An antibody Fv against a putative iron-regulated membrane protein

The surface covered by the starting antibody was largely helical and hydrophobic, with polar and charged side chains around its rim. It belonged to a putative iron-regulated membrane protein from Aureimonas pseudogalii. Every structure and every gain or loss of binding described here came from computation, and none was checked by experiment.

The target sequence was: MPDIYAIAVSVTELAQPGIKPKDLIEAVRERHPAASKKQIVRGAFMAVITQVEAEPGKAARMHEAAISGVFDDSEPRSSGKGMKYNKKTPKSEK

The starting design was: VH: EVQLVESGAEVVKPGASVKMSCKASGYTFTLLVMHWIKQTPGQGLEWIGAINIEYGTTSYTQKFKVKATLTSDKSSSTAYMQLSSLTSEDSAVYFCARPELTPNGITIYWGQGTSVTVSS VL: DIVMTQSPASLTVSLGQRATISCRASKSINREGLNALHWYQQRPGQPPKLLIYLGSKLASGVPARFNGSGSGTDFTLNIHPVEEEDAATYYCQHPFGLLATFGSGTKLEIK

This is the structural model for those sequences.
């Protein structure tokens, strides 16, 4: 299981100026393919409370996007397009 | 081994501006983001804002958006804060602080503080 | 948005006894199973120093006689046994990005 500290470090490294929250979530998931939605959300929150960002507020926006269910796959990502991954997202997109 | 060294104390007149510095040294696991905190004598701590030294991106609390201007010099790993239109309410100690997130946890490095006295 | 209320404003504790400092958040600061609360010690003439992060985790180099507990809205810093070097002001902080806020502080004196 990915460490929420490692996920949080990735959030801070990947949160470059201008990156949109959805793209940031995807970039973090690519680096941590085994991370669940819960772990991504917890890692984003950890990044928020450490106050270490290239663009302040980016991790908070990612955290809010992750809570709202913007990405459909909340299960650990077992592949980055080169592997099968089953979708189990709810229908309530925000 | 991160160290933060702030510039020296300032005595300034009302209405003037002051610019202080915070120089960082040492290596870190995360990006160099410098936070600024105000401490008034006998009172609490107030978070002012933050700057990413590498990119120059800034954010401020609502209270300090007009009062404070954060800048940086990437080549010297130095963050600056300028306070404008000084009043006696700006007399305080100003700290720079650098949170660091590692796989092992959270730590925070602090400068020694810059005392600003606004005096007639 | 979130107000951090510390109590007491000051306390005096005999050497070797227990000091208990309280911090209350106006709203729950437990998010995602994490308590977003830090404790700091500030000795006279020094910058603040991180003691406890995430409600209960001991910062590097901090003695085990410091203990943080609580969850949600109510948090406690305990110091036991109190030593002379513990004379300082203690602050809690909710470190939420641009909404970072500090408690008003608790001055601990040793007698």

Binder residues carry the prefix H: or L: for the heavy or light chain, and target residues carry none. Numbering runs sequentially along each chain rather than following an antibody scheme.

At the outset, the light chain lay against Phe45, Met46, Val48 and Ile49, while the heavy chain covered Tyr5, Val9 and the stretch from Thr50 to Pro56. Each mutant was made from the best design so far, the incumbent, and compared with it.

The mutant L:G33E/A36L/Y53P was predicted to bind far worse than the start, and it could not be placed reliably on the target. L:Ala36 had rested against Phe45 and Ile49, while L:Gly33 and L:Tyr53 only grazed Arg42 and Tyr5, respectively. Leucine may have crowded the alanine's site, although losing a glycine or adding a proline could also have strained the backbone.

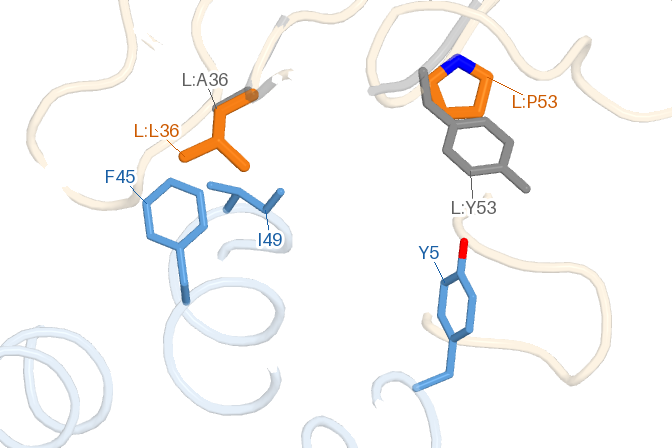
L:A36L and L:Y53P overlaid on the earlier pose near Tyr5, Phe45 and Ile49, with old side chains gray, new ones orange and target residues blue. In every panel, a dashed line is a polar contact in that particular model; a bond that most other predictions lack is treated as absent in the text.

With H:T102V/G105F and L:A36E, predicted affinity decreased. The binder adopted a different pose, in which L:Glu36 hydrogen-bonded to His63 instead of lying against Phe45 and Ile49. The two CDR-H3 positions, formerly near Tyr5, now brushed Arg42 and Phe45. A carboxylate is costly to bury against hydrophobic side chains, which may have encouraged the move.

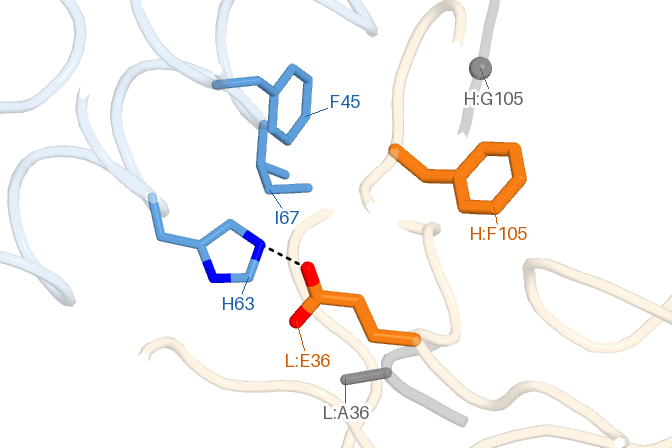
L:A36E and H:G105F near Phe45, His63 and Ile67, with the old binder overlaid on the new pose.

Combining H:I106A with L:L34I/P95E was expected to hurt badly, and no dependable complex emerged. H:Ile106 had covered Thr50, L:Leu34 had covered Phe45 and Met46, and L:Pro95 had skimmed Val48, Ile49 and Gln51. The replacements shortened one hydrophobic side chain, rebranched another and brought charge toward the patch, so the blame could not be divided.

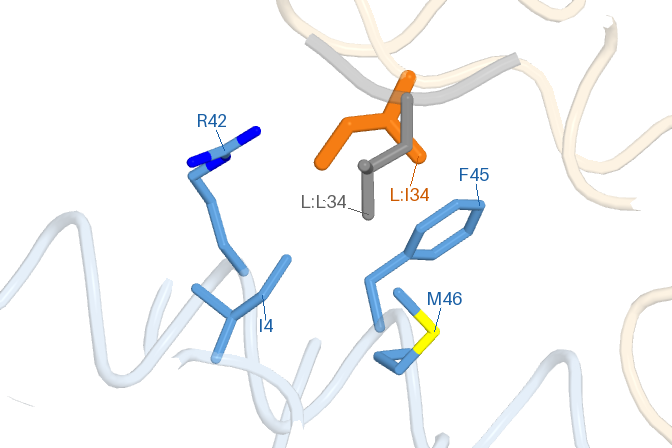
L:L34I overlaid on the earlier pose beside Arg42, Phe45 and Met46.

The single replacement H:P103E was predicted to improve binding. The proline had made only glancing contact with Asp3 and Tyr5, and the glutamate sat close to Asp3, a like charge, so its own contacts did not explain the gain. Elsewhere, H:Pro99 came to rest on Gln51, suggesting that removing the rigid proline let CDR-H3 settle differently. This mutant became the incumbent.

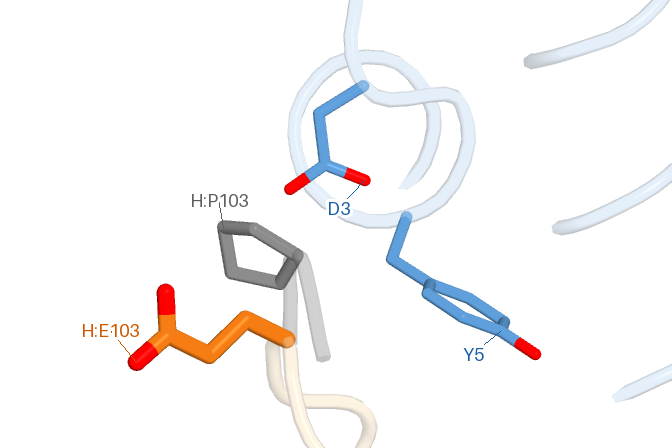
H:P103E beside Asp3 and Tyr5.

H:T102S/G105P with L:Y53N was expected to be a much weaker binder, and its position on the target was uncertain. All three original residues had lightly touched Tyr5. So little direct contact was at stake that a change in loop shape, perhaps from exchanging glycine for proline, was a plausible cause.

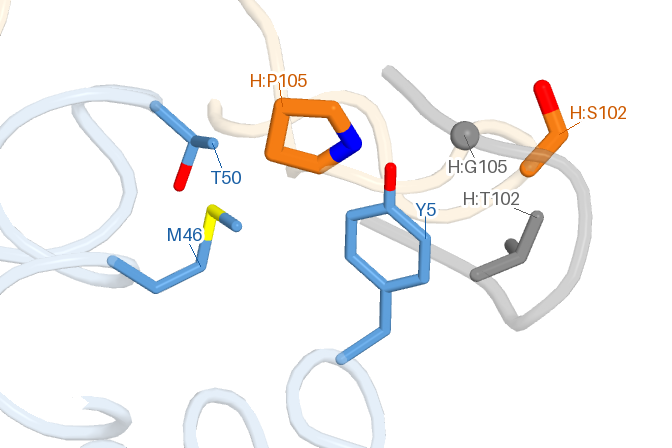
H:G105P and H:T102S overlaid on the earlier pose near Tyr5, Met46 and Thr50.

Predicted affinity also fell steeply for H:I106E with L:E32K/Y53V, again without a credible pose. L:Glu32 had lain against Arg42 and Phe45, with its backbone hydrogen-bonded to Arg42. Lysine would have put a positive charge beside that arginine, while glutamate at H:106 exchanged a hydrophobic contact with Thr50 for a charge. Either could have been costly, as could the loss of the L:Tyr53 ring.

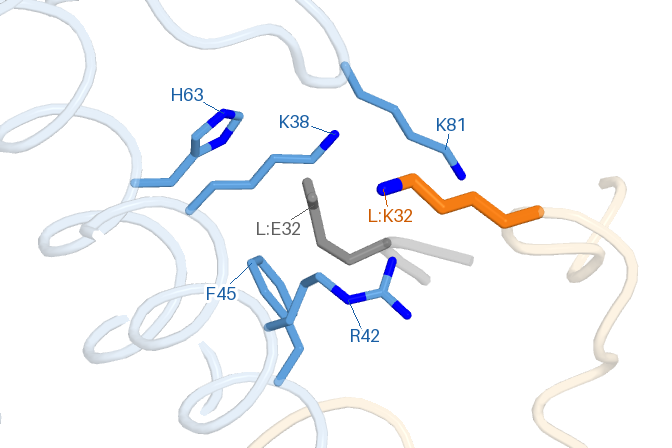
L:E32K overlaid on the earlier pose among Lys38, Arg42, Phe45 and His63.

H:T30R was predicted to impair binding. The threonine had no consistent partner, whereas the arginine formed a salt bridge with Glu13. H:Ser59 also gained contact with Pro56, L:Tyr53 gained contact with Tyr5, and H:Glu103 no longer sat near Asp3. These changes looked favorable and left the decline unexplained, although exposed salt bridges often barely repay the water they displace.

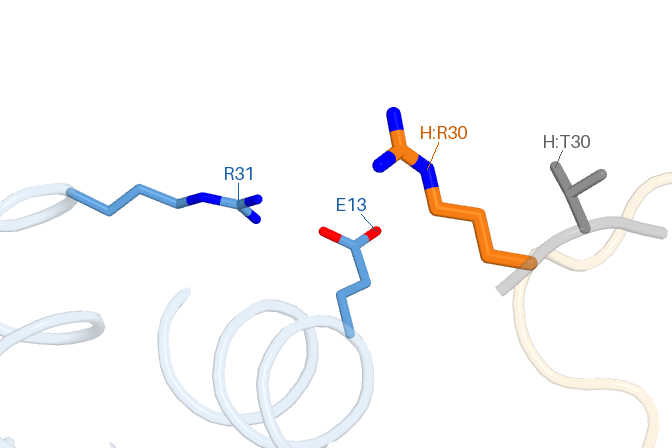
H:T30R near Glu13 and Arg31.

H:T30R/S59Y/G105R was expected to be a stronger binder. H:Arg30 again paired with Glu13 and now leaned on Val9, despite the nearby positive charge of Arg31. H:Tyr59 gave up the serine's hydrogen bond to Glu55 but lay across both Ala54 and Glu55, while H:Arg105, like the glycine before it, hardly reached Tyr5. Elsewhere, L:Phe96 gained Ile49 and L:Leu98 gained Pro56, as H:Thr57 lost Pro17 and L:Leu54 lost Ile49.

Because H:T30R alone had been unfavorable, the gain probably depended on its companions, perhaps the broad tyrosine ring, though neither was tested separately. All three replacements were carried forward.

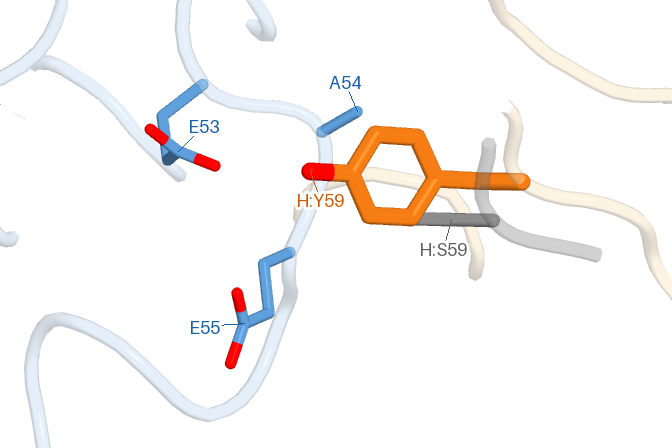
H:S59Y beside Glu53, Ala54 and Glu55.

For H:E54Y/N104P with L:L98I, predicted affinity increased. Position H:54 had no lasting target contact before or after. H:Pro104 made a backbone hydrogen bond to Tyr5, which the asparagine had only brushed. L:Ile98 kept the leucine's backbone bond with Ala54 and its contact with Pro56, and added packing against Ala54 and Tyr85.

The interface also spread onto a strand near the target's C-terminus. H:Tyr59 met Tyr85, H:Thr57 met Lys87, and H:Thr58 paired backbone to backbone with Lys88. This extra surface may have supplied the gain, but no single replacement could be credited. The mutant took over as the incumbent.

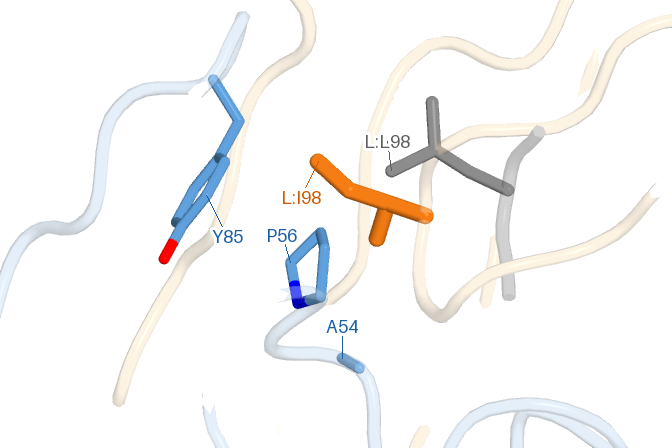
L:L98I beside Ala54, Pro56 and Tyr85.

H:L31E/P99I/E103D was predicted to bind much worse, and in a different pose. H:Leu31 had rested on Glu13, whereas the new glutamate formed a salt bridge with Arg61. Position H:99 moved from Gln51 and Val52 to His63, and H:Asp103 lost the glutamate's contacts with Asp3 and Tyr5. Repulsion from Glu13 or a reshaped CDR-H3 might have displaced the binder.

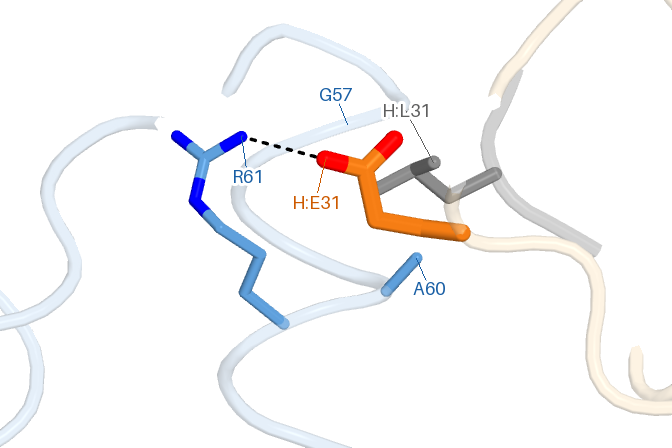
H:L31E near Gly57, Ala60 and Arg61, with the old binder overlaid on the new pose.

The combination of H:Y59N and L:L34S/Y53F was expected to hurt severely, and it yielded no trustworthy placement. H:Tyr59 had spanned Ala54, Glu55, Tyr85 and Lys87, with a hydrogen bond to Glu55. L:Leu34 had covered Arg42, Phe45, Met46 and Ile49. Small polar residues could hardly fill either space, and phenylalanine lacked the hydroxyl that probably made L:Tyr53's hydrogen bond to Tyr5.

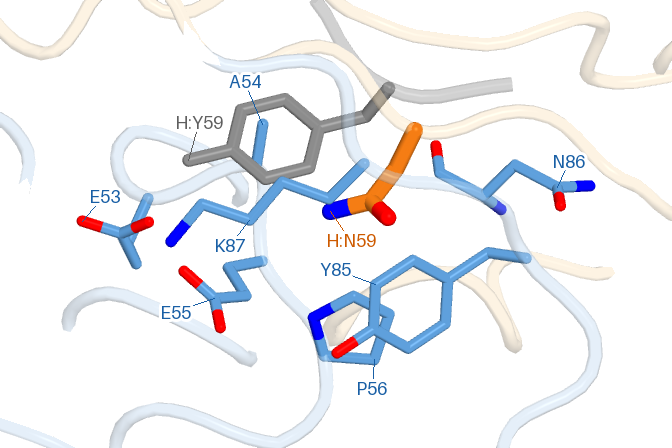
H:Y59N overlaid on the earlier pose near Ala54, Glu55, Tyr85 and Lys87.

H:P99L by itself caused a large decrease in predicted affinity. The proline had fitted against Gln51 and Val52, while the leucine touched Thr50 and Val52, and the salt bridge between L:Asp1 and Lys84 disappeared. Isoleucine here had also accompanied a steep decline, so the compact ring may have been needed to shape the base of CDR-H3.

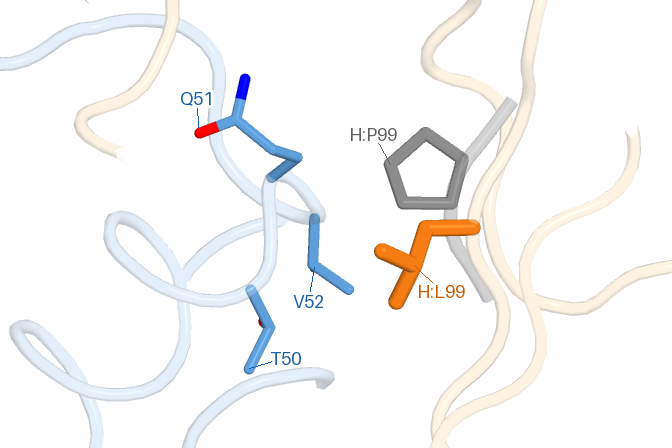
H:P99L beside Thr50, Gln51 and Val52.

L:F96Y left predicted binding essentially unchanged. The tyrosine retained the phenylalanine's contacts with Phe45, Val48 and Pro56 but lost Ile49. Its hydroxyl was apparently tolerated without adding anything, and the incumbent kept phenylalanine.

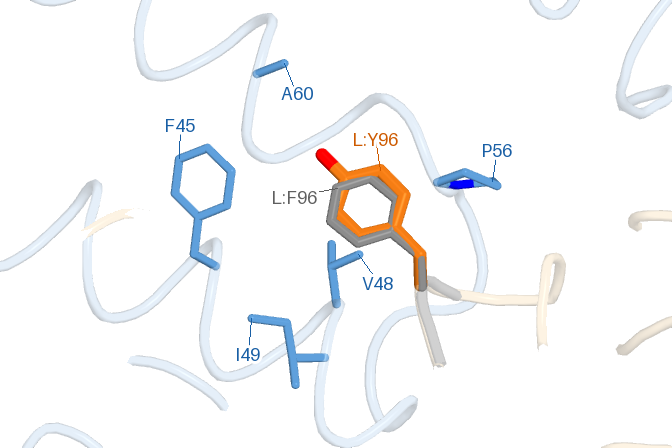
L:F96Y among Phe45, Val48, Ile49 and Pro56.

L:A36Y was predicted to impair binding greatly, leaving no well-defined complex. The alanine had sat against Ile49, where an aromatic ring probably had no room. This isolated replacement supported the idea that size had also mattered for leucine and glutamate at this position.

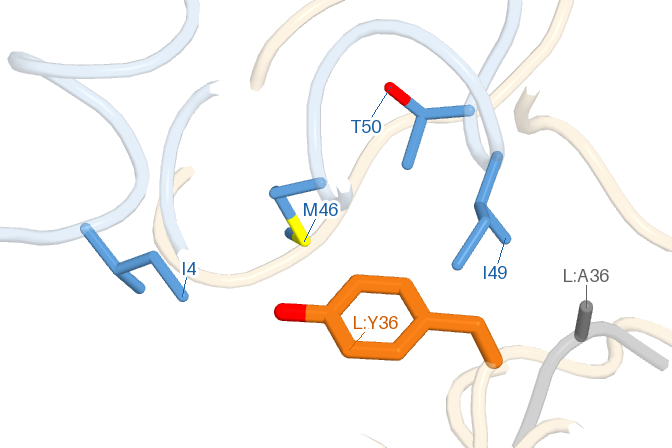
L:A36Y overlaid on the earlier pose near Met46, Ile49 and Thr50.

H:V33G/T58I with L:Y53I was expected to be a weaker binder. Glycine lost the valine's light contacts with Thr12, Gln51, Val52 and Ala54, and L:Ile53 lost both the packing and the hydrogen bond with Tyr5. H:Ile58 preserved the backbone bond with Lys88. H:His35 also stopped packing against Gln51, and H:Pro104 lost its bond to Tyr5, so the decline plausibly arose around those two target residues.

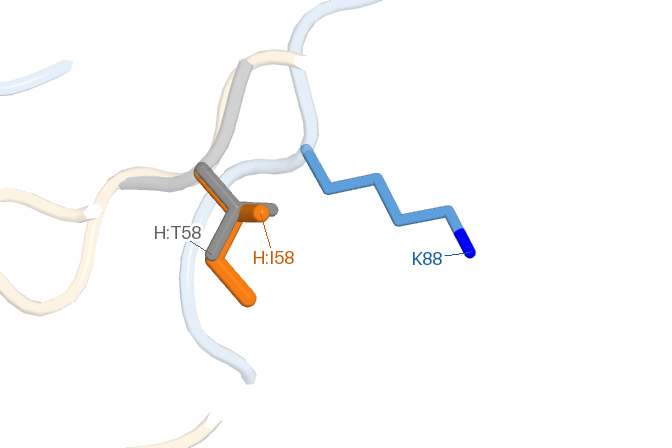
H:T58I beside Lys88.

The best design overall was therefore the incumbent carrying H:T30R/E54Y/S59Y/P103E/N104P/G105R and L:L98I. It was predicted to bind far better than the start, with a confidently modelled interface.

Its sequence was: VH: EVQLVESGAEVVKPGASVKMSCKASGYTFRLLVMHWIKQTPGQGLEWIGAINIYYGTTYYTQKFKVKATLTSDKSSSTAYMQLSSLTSEDSAVYFCARPELTEPRITIYWGQGTSVTVSS VL: DIVMTQSPASLTVSLGQRATISCRASKSINREGLNALHWYQQRPGQPPKLLIYLGSKLASGVPARFNGSGSGTDFTLNIHPVEEEDAATYYCQHPFGILATFGSGTKLEIK

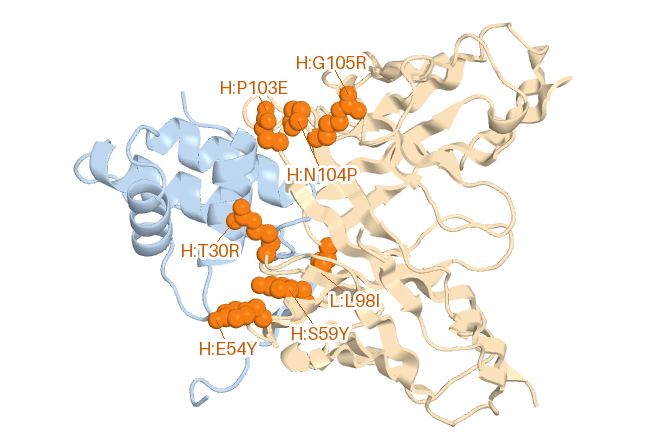
The final complex, with the target pale blue, the binder pale orange and side chains that differ from the start as orange spheres.

Taken together, the predictions favored a close hydrophobic fit over Phe45, Met46, Val48 and Ile49, with leucine at L:34, a small alanine at L:36 and an aromatic ring at L:96. Along Thr50, Gln51 and Val52, they favored keeping H:Pro99, with H:Leu101 and H:Ile106 providing aliphatic packing and H:His35 a hydrogen bond. Tyr5 was met by L:Tyr53 and the backbone of H:Pro104, and glutamate was preferred to proline at neighboring H:103. H:Tyr59 and L:Ile98 linked the Ala54 to Pro56 loop with Tyr85, beside backbone pairing to Asn86 and Lys88, although the evidence for these two residues came from combined replacements.

The predictions argued against bulk at L:36 and leucine at H:99. Less directly, they disfavored shrinking the hydrophobic contacts, putting charge among them or replacing L:Tyr53. A new salt bridge at the rim was not enough by itself to raise predicted affinity.